User: The target is a bacterial ferredoxin: MSELPEVQPVEIVRHIFLFATPTKLKCTSDPELGKELWDYLKRRLQELGYGDPRRGGIHRTKADCLRVCERGPTVVVYPDGVWYHSMTTEKLERVIQEHLIGGEVVAEFVNRAPFRKLD
The starting minibinder is: GKSLFSEGERRTLLDILASLYILYKRDPEKSERTFRNLLRNFSKSERKEARELFDEIIRTGEYYKYLNQ

Predicted complex (target, then binder):
Amino acid sequence: MSELPEVQPVEIVRHIFLFATPTKLKCTSDPELGKELWDYLKRRLQELGYGDPRRGGIHRTKADCLRVCERGPTVVVYPDGVWYHSMTTEKLERVIQEHLIGGEVVAEFVNRAPFRKLD
Amino acid sequence: GKSLFSEGERRTLLDILASLYILYKRDPEKSERTFRNLLRNFSKSERKEARELFDEIIRTGEYYKYLNQ
């Protein structure tokens, strides 16, 4: 008796959030650069075989700002909680290859103080 | 109830919390530490809402519905 194929979602391994459309002016990166980075991210993941997050475990989200306003364009990778600053397509390619696929943080791009003091 | 986050912010937050829950299953201390670091940009009331959202995901294990938008 053969078993039917099972389709199961692949649990997220890593999830990249690109803050490309900031909601406030002081958090704004260049919107044209944000669009370019998002298009690049989607295209590159598709080209590398990670276009379907259910199969490869890499999710990508174009996100609204969560009050991380400095040194944009900003990405964050969860579940690690690693924030990257001053993104370009070249830097994003390294994040894709080394962190999203390879599991290794790109230490030289990390924003080590991404959080504002609210008080 | 009413959310202190905009619709887009709440969606982003829930996506992040789902990803943190996956870590929580393996390393709850690291997941909680990462969650608390995220909260540092939120007001006191916003932290309470985010905490409640994360606690509900932890209690139910129902995270996958937030990942596909």

Advisor: Nothing here is measured in a lab: every structure and outcome is a computed prediction.

User: What does the binder replacement leucine 38 to phenylalanine do?

Advisor: Leu38, in helix 2, only grazes the target's Tyr78, Trp83 and Phe115. Predicted affinity decreases, so the starting design remains the baseline. The new ring rests against target Trp83, and binder Asp15 gains a hydrogen bond to target Thr61. Despite these contacts, the ring may be too bulky here.

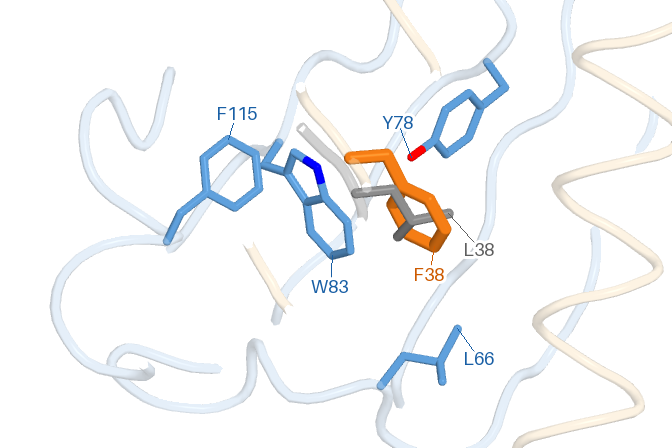
Leucine 38 to phenylalanine, with the old side chain gray, the new one orange, and target Leu66, Tyr78, Trp83 and Phe115 blue. The close-ups each come from a single predicted structure, whose polar contacts are dashed; the discussion ignores those that don't recur across predictions.

User: And glutamate 9 to proline?

Advisor: Glu9, in helix 1, touches target Leu66 and forms a salt bridge with target Arg67. The modelled interaction gets weaker, so glutamate stays. Proline meets target Asp64 instead, and binder Phe5 leaves Arg67. Losing the bridge probably hurts, and proline may also strain the helix.

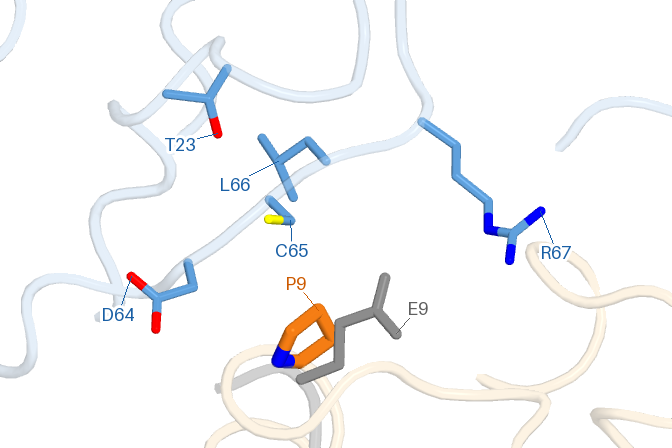
Glutamate 9 to proline, with target Asp64, Leu66 and Arg67.

User: How about arginine 40 to lysine?

Advisor: Arg40, in helix 2, lies against target Phe115. Predicted affinity is about the same, and the baseline stands. Lysine keeps that contact, suggesting that either long side chain can cover the ring.

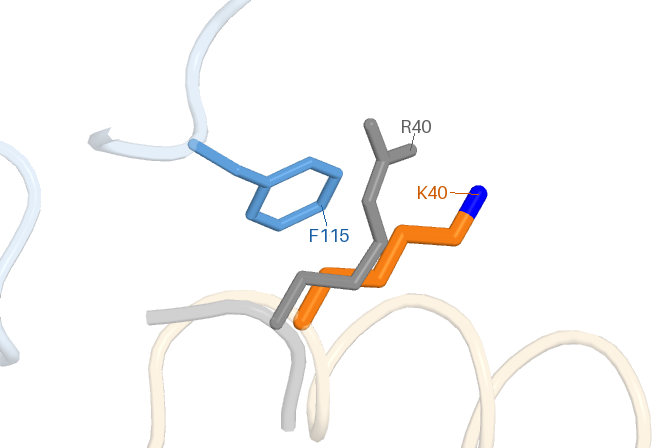
Arginine 40 to lysine, with target Phe115.

User: What happens with phenylalanine 5 to aspartate?

Advisor: Phe5, in a loop, leans on target Arg67. The variant underperforms in silico and is dropped. Aspartate forms a salt bridge with Arg67, but an exposed charge pair may be worth less than a ring against the arginine.

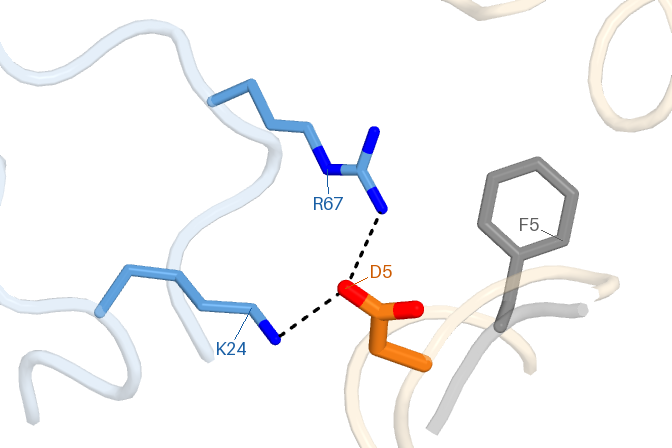
Phenylalanine 5 to aspartate, with target Lys24 and Arg67 and the old binder overlaid on the new pose.

User: And threonine 34 to asparagine?

Advisor: Thr34, in helix 2, contacts target Tyr78. Predicted affinity increases, and this becomes the baseline. Asparagine hydrogen-bonds to the target backbone at Pro79 and Asp80. Binder Ser19 also settles against Tyr78, trading its hydrogen bond with target His15 for one with the Tyr78 backbone. The amide plausibly reaches backbone groups that threonine cannot.

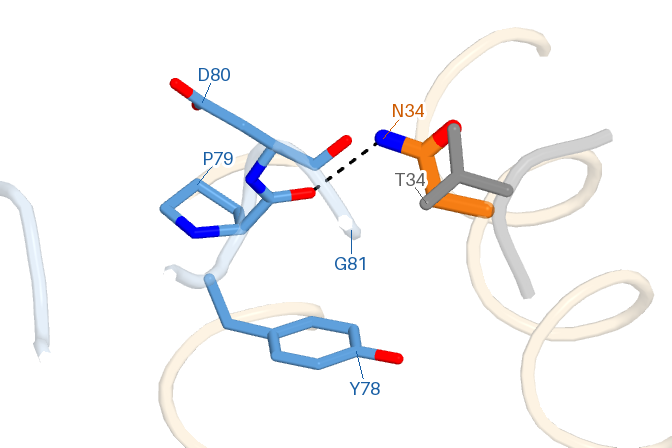
Threonine 34 to asparagine, with target Tyr78, Pro79 and Asp80.

User: At that same position, what about asparagine 34 to glutamate?

Advisor: Asn34 holds the backbone of target Pro79 and Asp80. The replacement is predicted to destabilize the complex, so asparagine stays. Glutamate only brushes that loop, and binder Ser19 loses its backbone bond amid other rearrangements. A likely reason is that a carboxylate cannot donate hydrogen bonds, and Asp80 may also repel it.

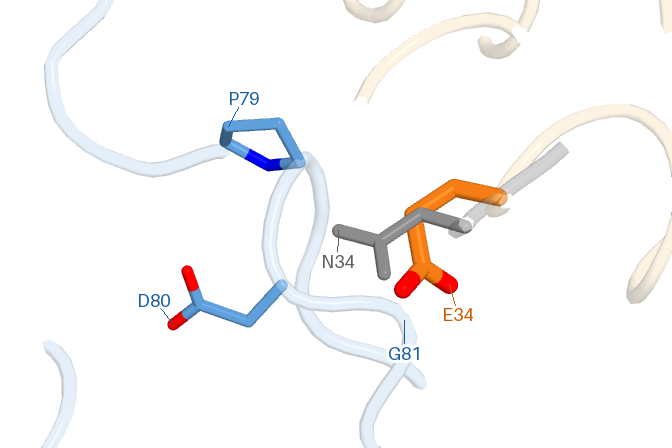
Asparagine 34 to glutamate, with target Pro79, Asp80 and Gly81.

User: How does asparagine 41 to serine fare?

Advisor: Asn41, in helix 2, sits against target Phe115. The variant is expected to be a weaker binder and is set aside. Serine still touches Phe115, so the contacts do not explain the loss.

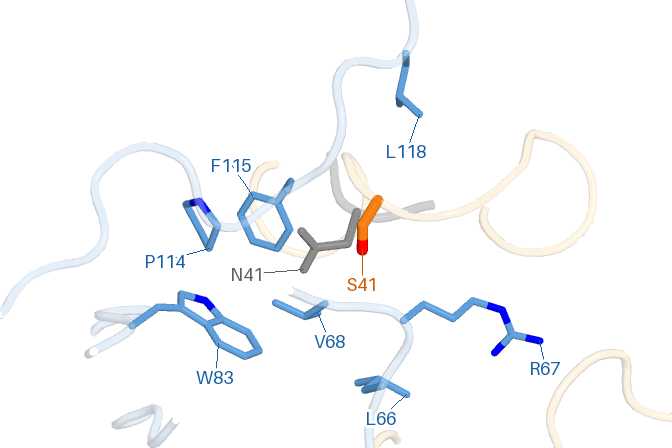
Asparagine 41 to serine, with target Arg67, Val68 and Phe115.

User: And serine 45 to lysine?

Advisor: Ser45, in helix 3, has no lasting contact with the target. The modelled interaction is essentially unchanged, and serine stays. Lysine finds no partner either, as expected for a position outside the interface.

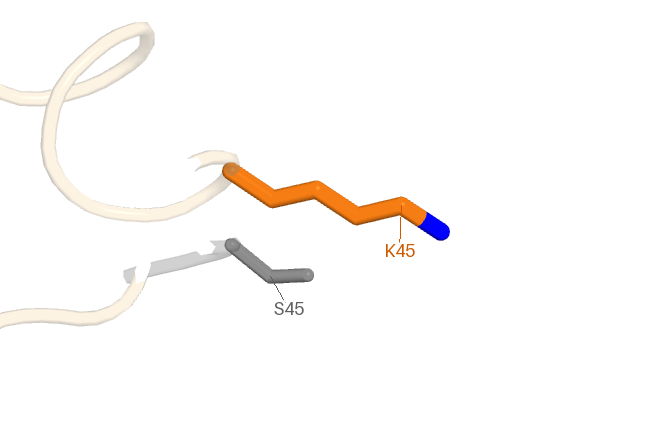
Serine 45 to lysine, with no target residue near enough to draw.

User: What does glycine 8 to glutamate do?

Advisor: Gly8, in helix 1, just skims target Asp64. Predicted affinity holds about level, leaving the baseline as it is. Glutamate's contact is equally faint, perhaps too faint for the like charges to matter.

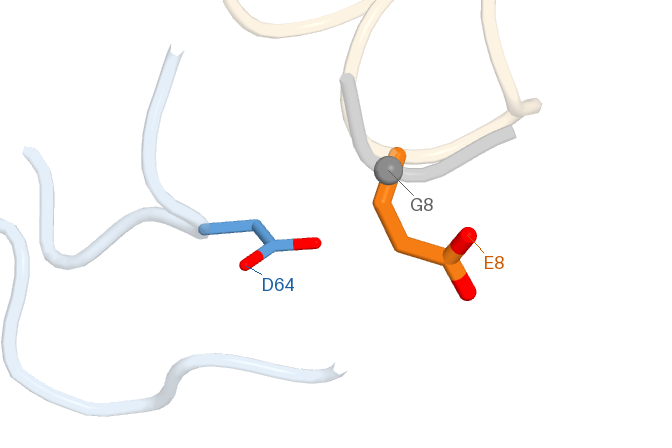
Glycine 8 to glutamate, with target Asp64.

User: How about isoleucine 16 to aspartate?

Advisor: Ile16, in helix 1, nestles against target Phe17 and Tyr78. Predicted affinity decreases sharply, so isoleucine stays. The variant cannot be placed reliably on the target, probably because burying a charge against those rings is costly.

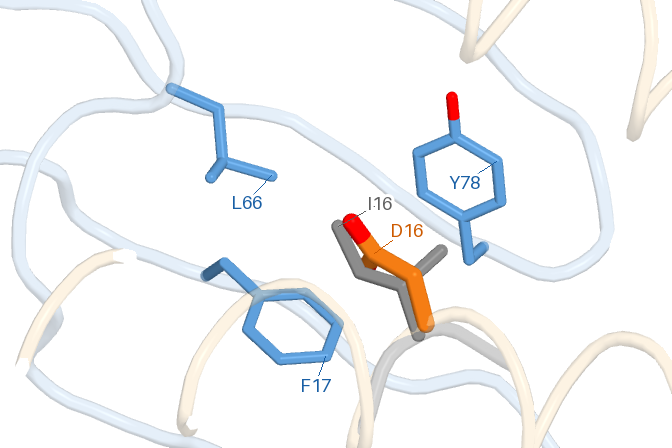
Isoleucine 16 to aspartate, overlaid on the earlier pose, with target Phe17, Leu66 and Tyr78.

User: And threonine 12 to tyrosine?

Advisor: Thr12, in helix 1, fits among target Phe19, Ala63 and Leu66. The modelled interaction gets much weaker, and threonine is retained. Tyrosine touches target Ala63 and Asp64 and hydrogen-bonds to the latter's backbone, but gives up Phe19 and Leu66. It seems too large for threonine's niche.

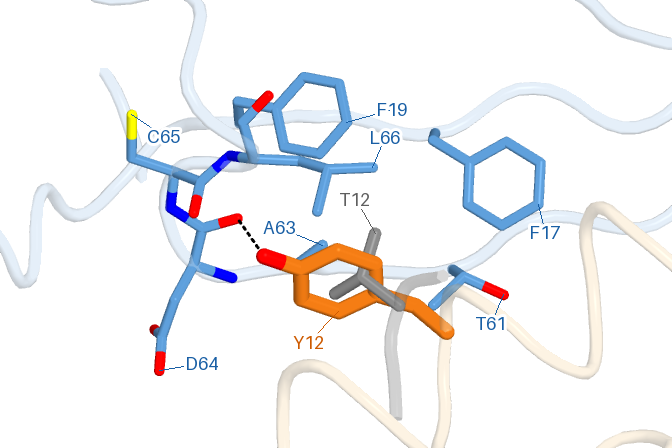
Threonine 12 to tyrosine, with target Phe19, Ala63, Asp64 and Leu66.

User: What comes of tyrosine 64 to phenylalanine?

Advisor: The binder's Tyr64, in a loop, scarcely reaches target Glu6. The variant performs about equally in silico and is not adopted. Phenylalanine makes no persistent contact, suggesting that the hydroxyl contributes little in this baseline.

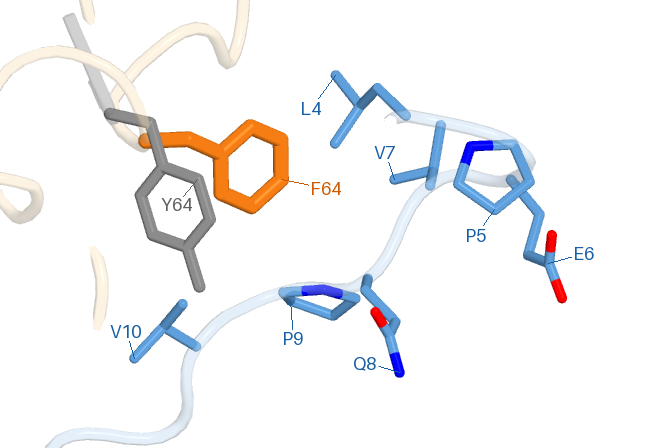
Tyrosine 64 to phenylalanine, with target Leu4 through Val10.

User: And the round with aspartate 15 to glutamine?

Advisor: Asp15, in helix 1, rests on target Phe17. This replacement is predicted to stabilize the complex and joins Asn34 in the baseline. Glutamine keeps Phe17 and hydrogen-bonds to target Thr61, although binder Thr12 loses target Phe19. A longer, neutral side chain probably suits the aromatic neighbor while reaching the hydroxyl.

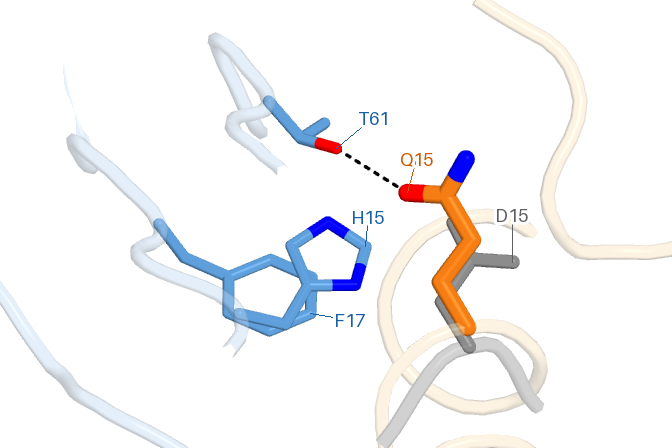
Aspartate 15 to glutamine, with target His15, Phe17 and Thr61.

User: What about lysine 25 to leucine?

Advisor: Lys25, in helix 1, forms a salt bridge with target Glu11. The modelled interaction gets stronger, so Leu25 enters the baseline. Leucine itself has no lasting target contact, but binder Tyr63 now touches target Pro9 and hydrogen-bonds to the backbone of target Val10. Binder Ser19 gains target Pro79 while losing its backbone bond, and binder Glu9 loses contact with target Thr23. The benefit may be indirect, through how the binder seats itself.

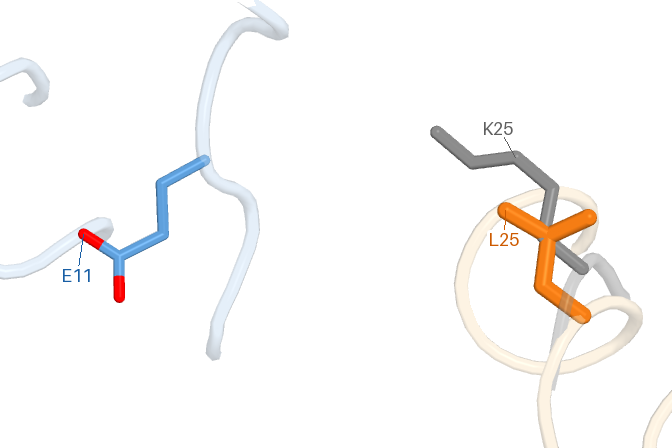
Lysine 25 to leucine, with target Glu11.

User: And serine 19 to threonine?

Advisor: Ser19, in helix 1, now lies against target Tyr78 and Pro79. Predicted affinity decreases, so serine stays. Threonine keeps both and adds target Ile12 and His15. Its extra methyl may crowd the site, though the contacts alone do not establish that.

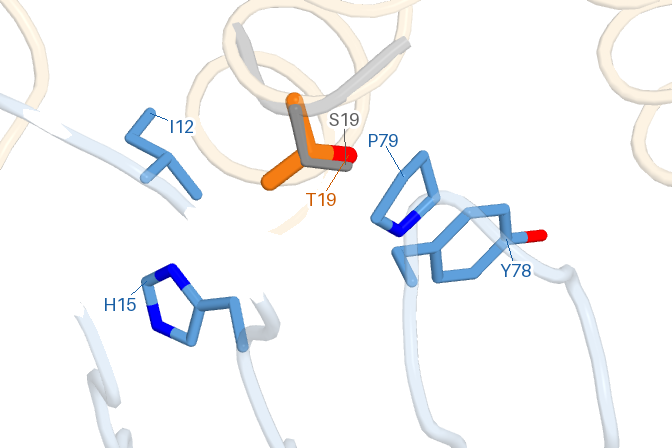
Serine 19 to threonine, with target Ile12, His15, Tyr78 and Pro79.

User: How does glutamate 9 to aspartate compare?

Advisor: Glu9 still touches target Leu66 and pairs with target Arg67. Predicted affinity hardly moves, and glutamate remains. Aspartate preserves both interactions, despite approaching the like charge of target Asp64. Together with the proline round, this suggests that keeping them matters more than side-chain length.

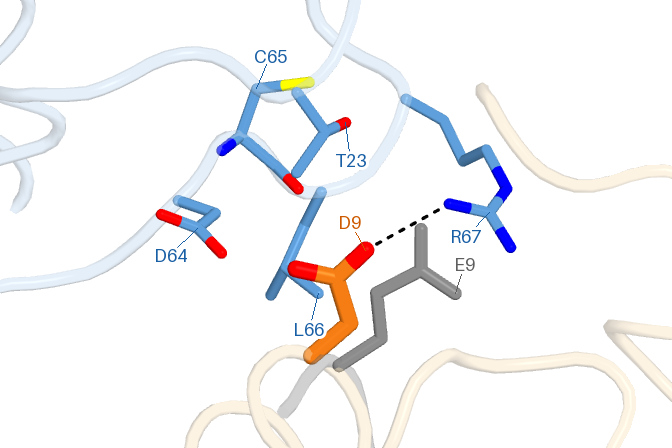
Glutamate 9 to aspartate, with target Asp64, Leu66 and Arg67.

User: And arginine 11 to tyrosine?

Advisor: Arg11, in helix 1, makes glancing contact with target Thr61 and Lys62. The variant is expected to bind about as well, and the baseline stands. Tyrosine only grazes Thr61, while binder Gln15 gains a hydrogen bond to target His15. Position 11 appears peripheral.

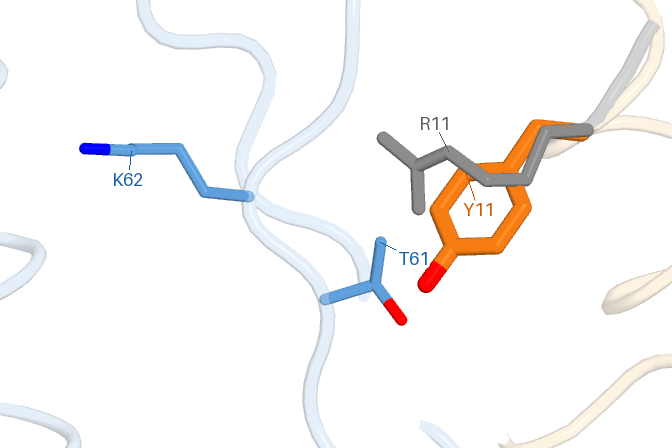
Arginine 11 to tyrosine, with target Thr61 and Lys62.

User: What does isoleucine 16 to lysine do?

Advisor: Ile16 covers target Phe17 and Tyr78. The variant underperforms badly in silico and is discarded. As with aspartate, no dependable bound arrangement emerges. Since both charges fare poorly, this patch probably needs a hydrophobic partner.

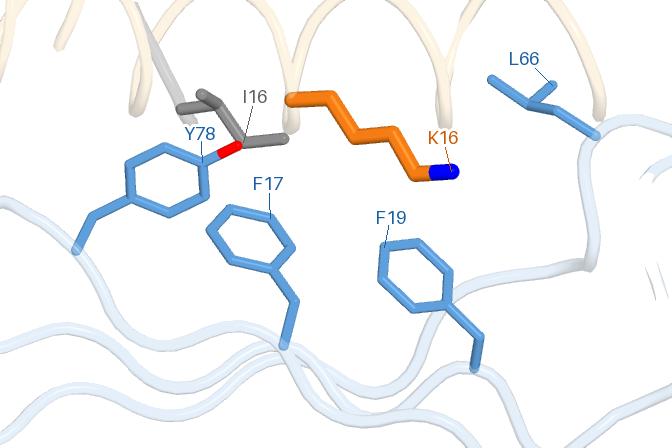
Isoleucine 16 to lysine, with target Phe17, Phe19, Leu66 and Tyr78.

User: And leucine 38 to tryptophan?

Advisor: Leu38 lightly brushes target Tyr78, Trp83 and Phe115. The variant is expected to be a much weaker binder, so leucine stays. Tryptophan presses on target Leu66 and Phe115 and hydrogen-bonds to the Leu66 backbone, but the binder shifts. Its Thr12 loses target Phe17, and its Gln15 loses target His15 and Thr61. With the phenylalanine result, this suggests limited room for large rings.

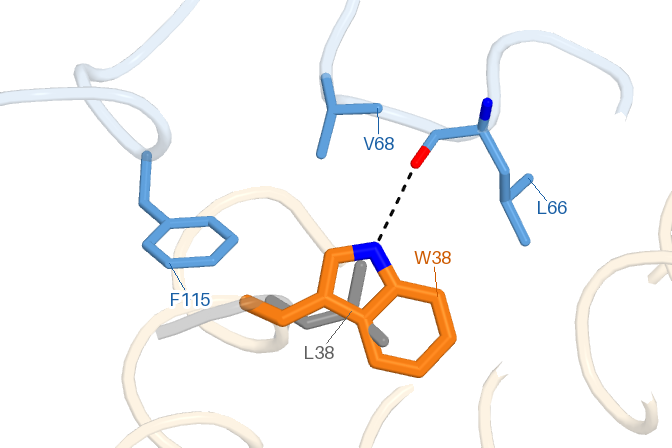
Leucine 38 to tryptophan, with target Leu66, Val68 and Phe115 and the old binder overlaid on the new pose.

User: Which design is best overall?

Advisor: The one combining threonine 34 to asparagine, aspartate 15 to glutamine and lysine 25 to leucine. It far outperforms the start in silico, with a confidently predicted interface.

Its sequence is: GKSLFSEGERRTLLQILASLYILYLRDPEKSERNFRNLLRNFSKSERKEARELFDEIIRTGEYYKYLNQ

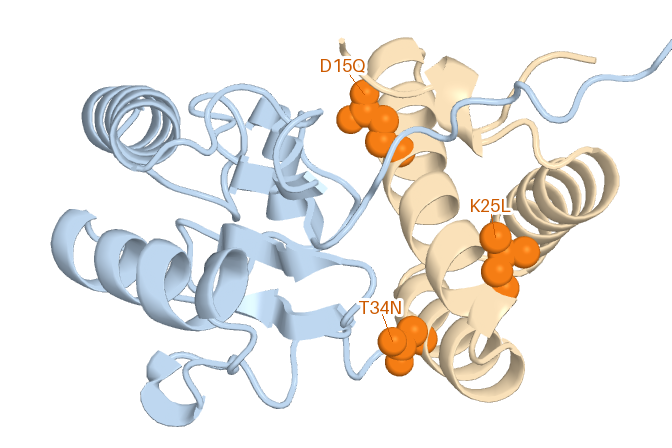
The final complex, with the target pale blue, the binder pale orange and the changed side chains as orange spheres.

User: What does this target want from a binder?

Advisor: Along binder helix 1, the predictions favor hydrophobic Ile16 against target Phe17 and Tyr78, flanked by small Thr12 and Ser19, with neutral Gln15 reaching target Thr61. Leucine is preferred to lysine at binder position 25, apparently indirectly.

In helix 2, they favor Asn34 for the target backbone at Pro79 and Asp80, Asn41 beside target Phe115, and modestly sized Leu38. Target Arg67 is best served by a ring at binder position 5 and an acidic side chain at 9.

They argue against a charge at binder position 16, large rings at 12 or 38, proline at 9 and glutamate at 34. Added contacts alone are a poor guide: the predictions favor side chains that fit without displacing their neighbors.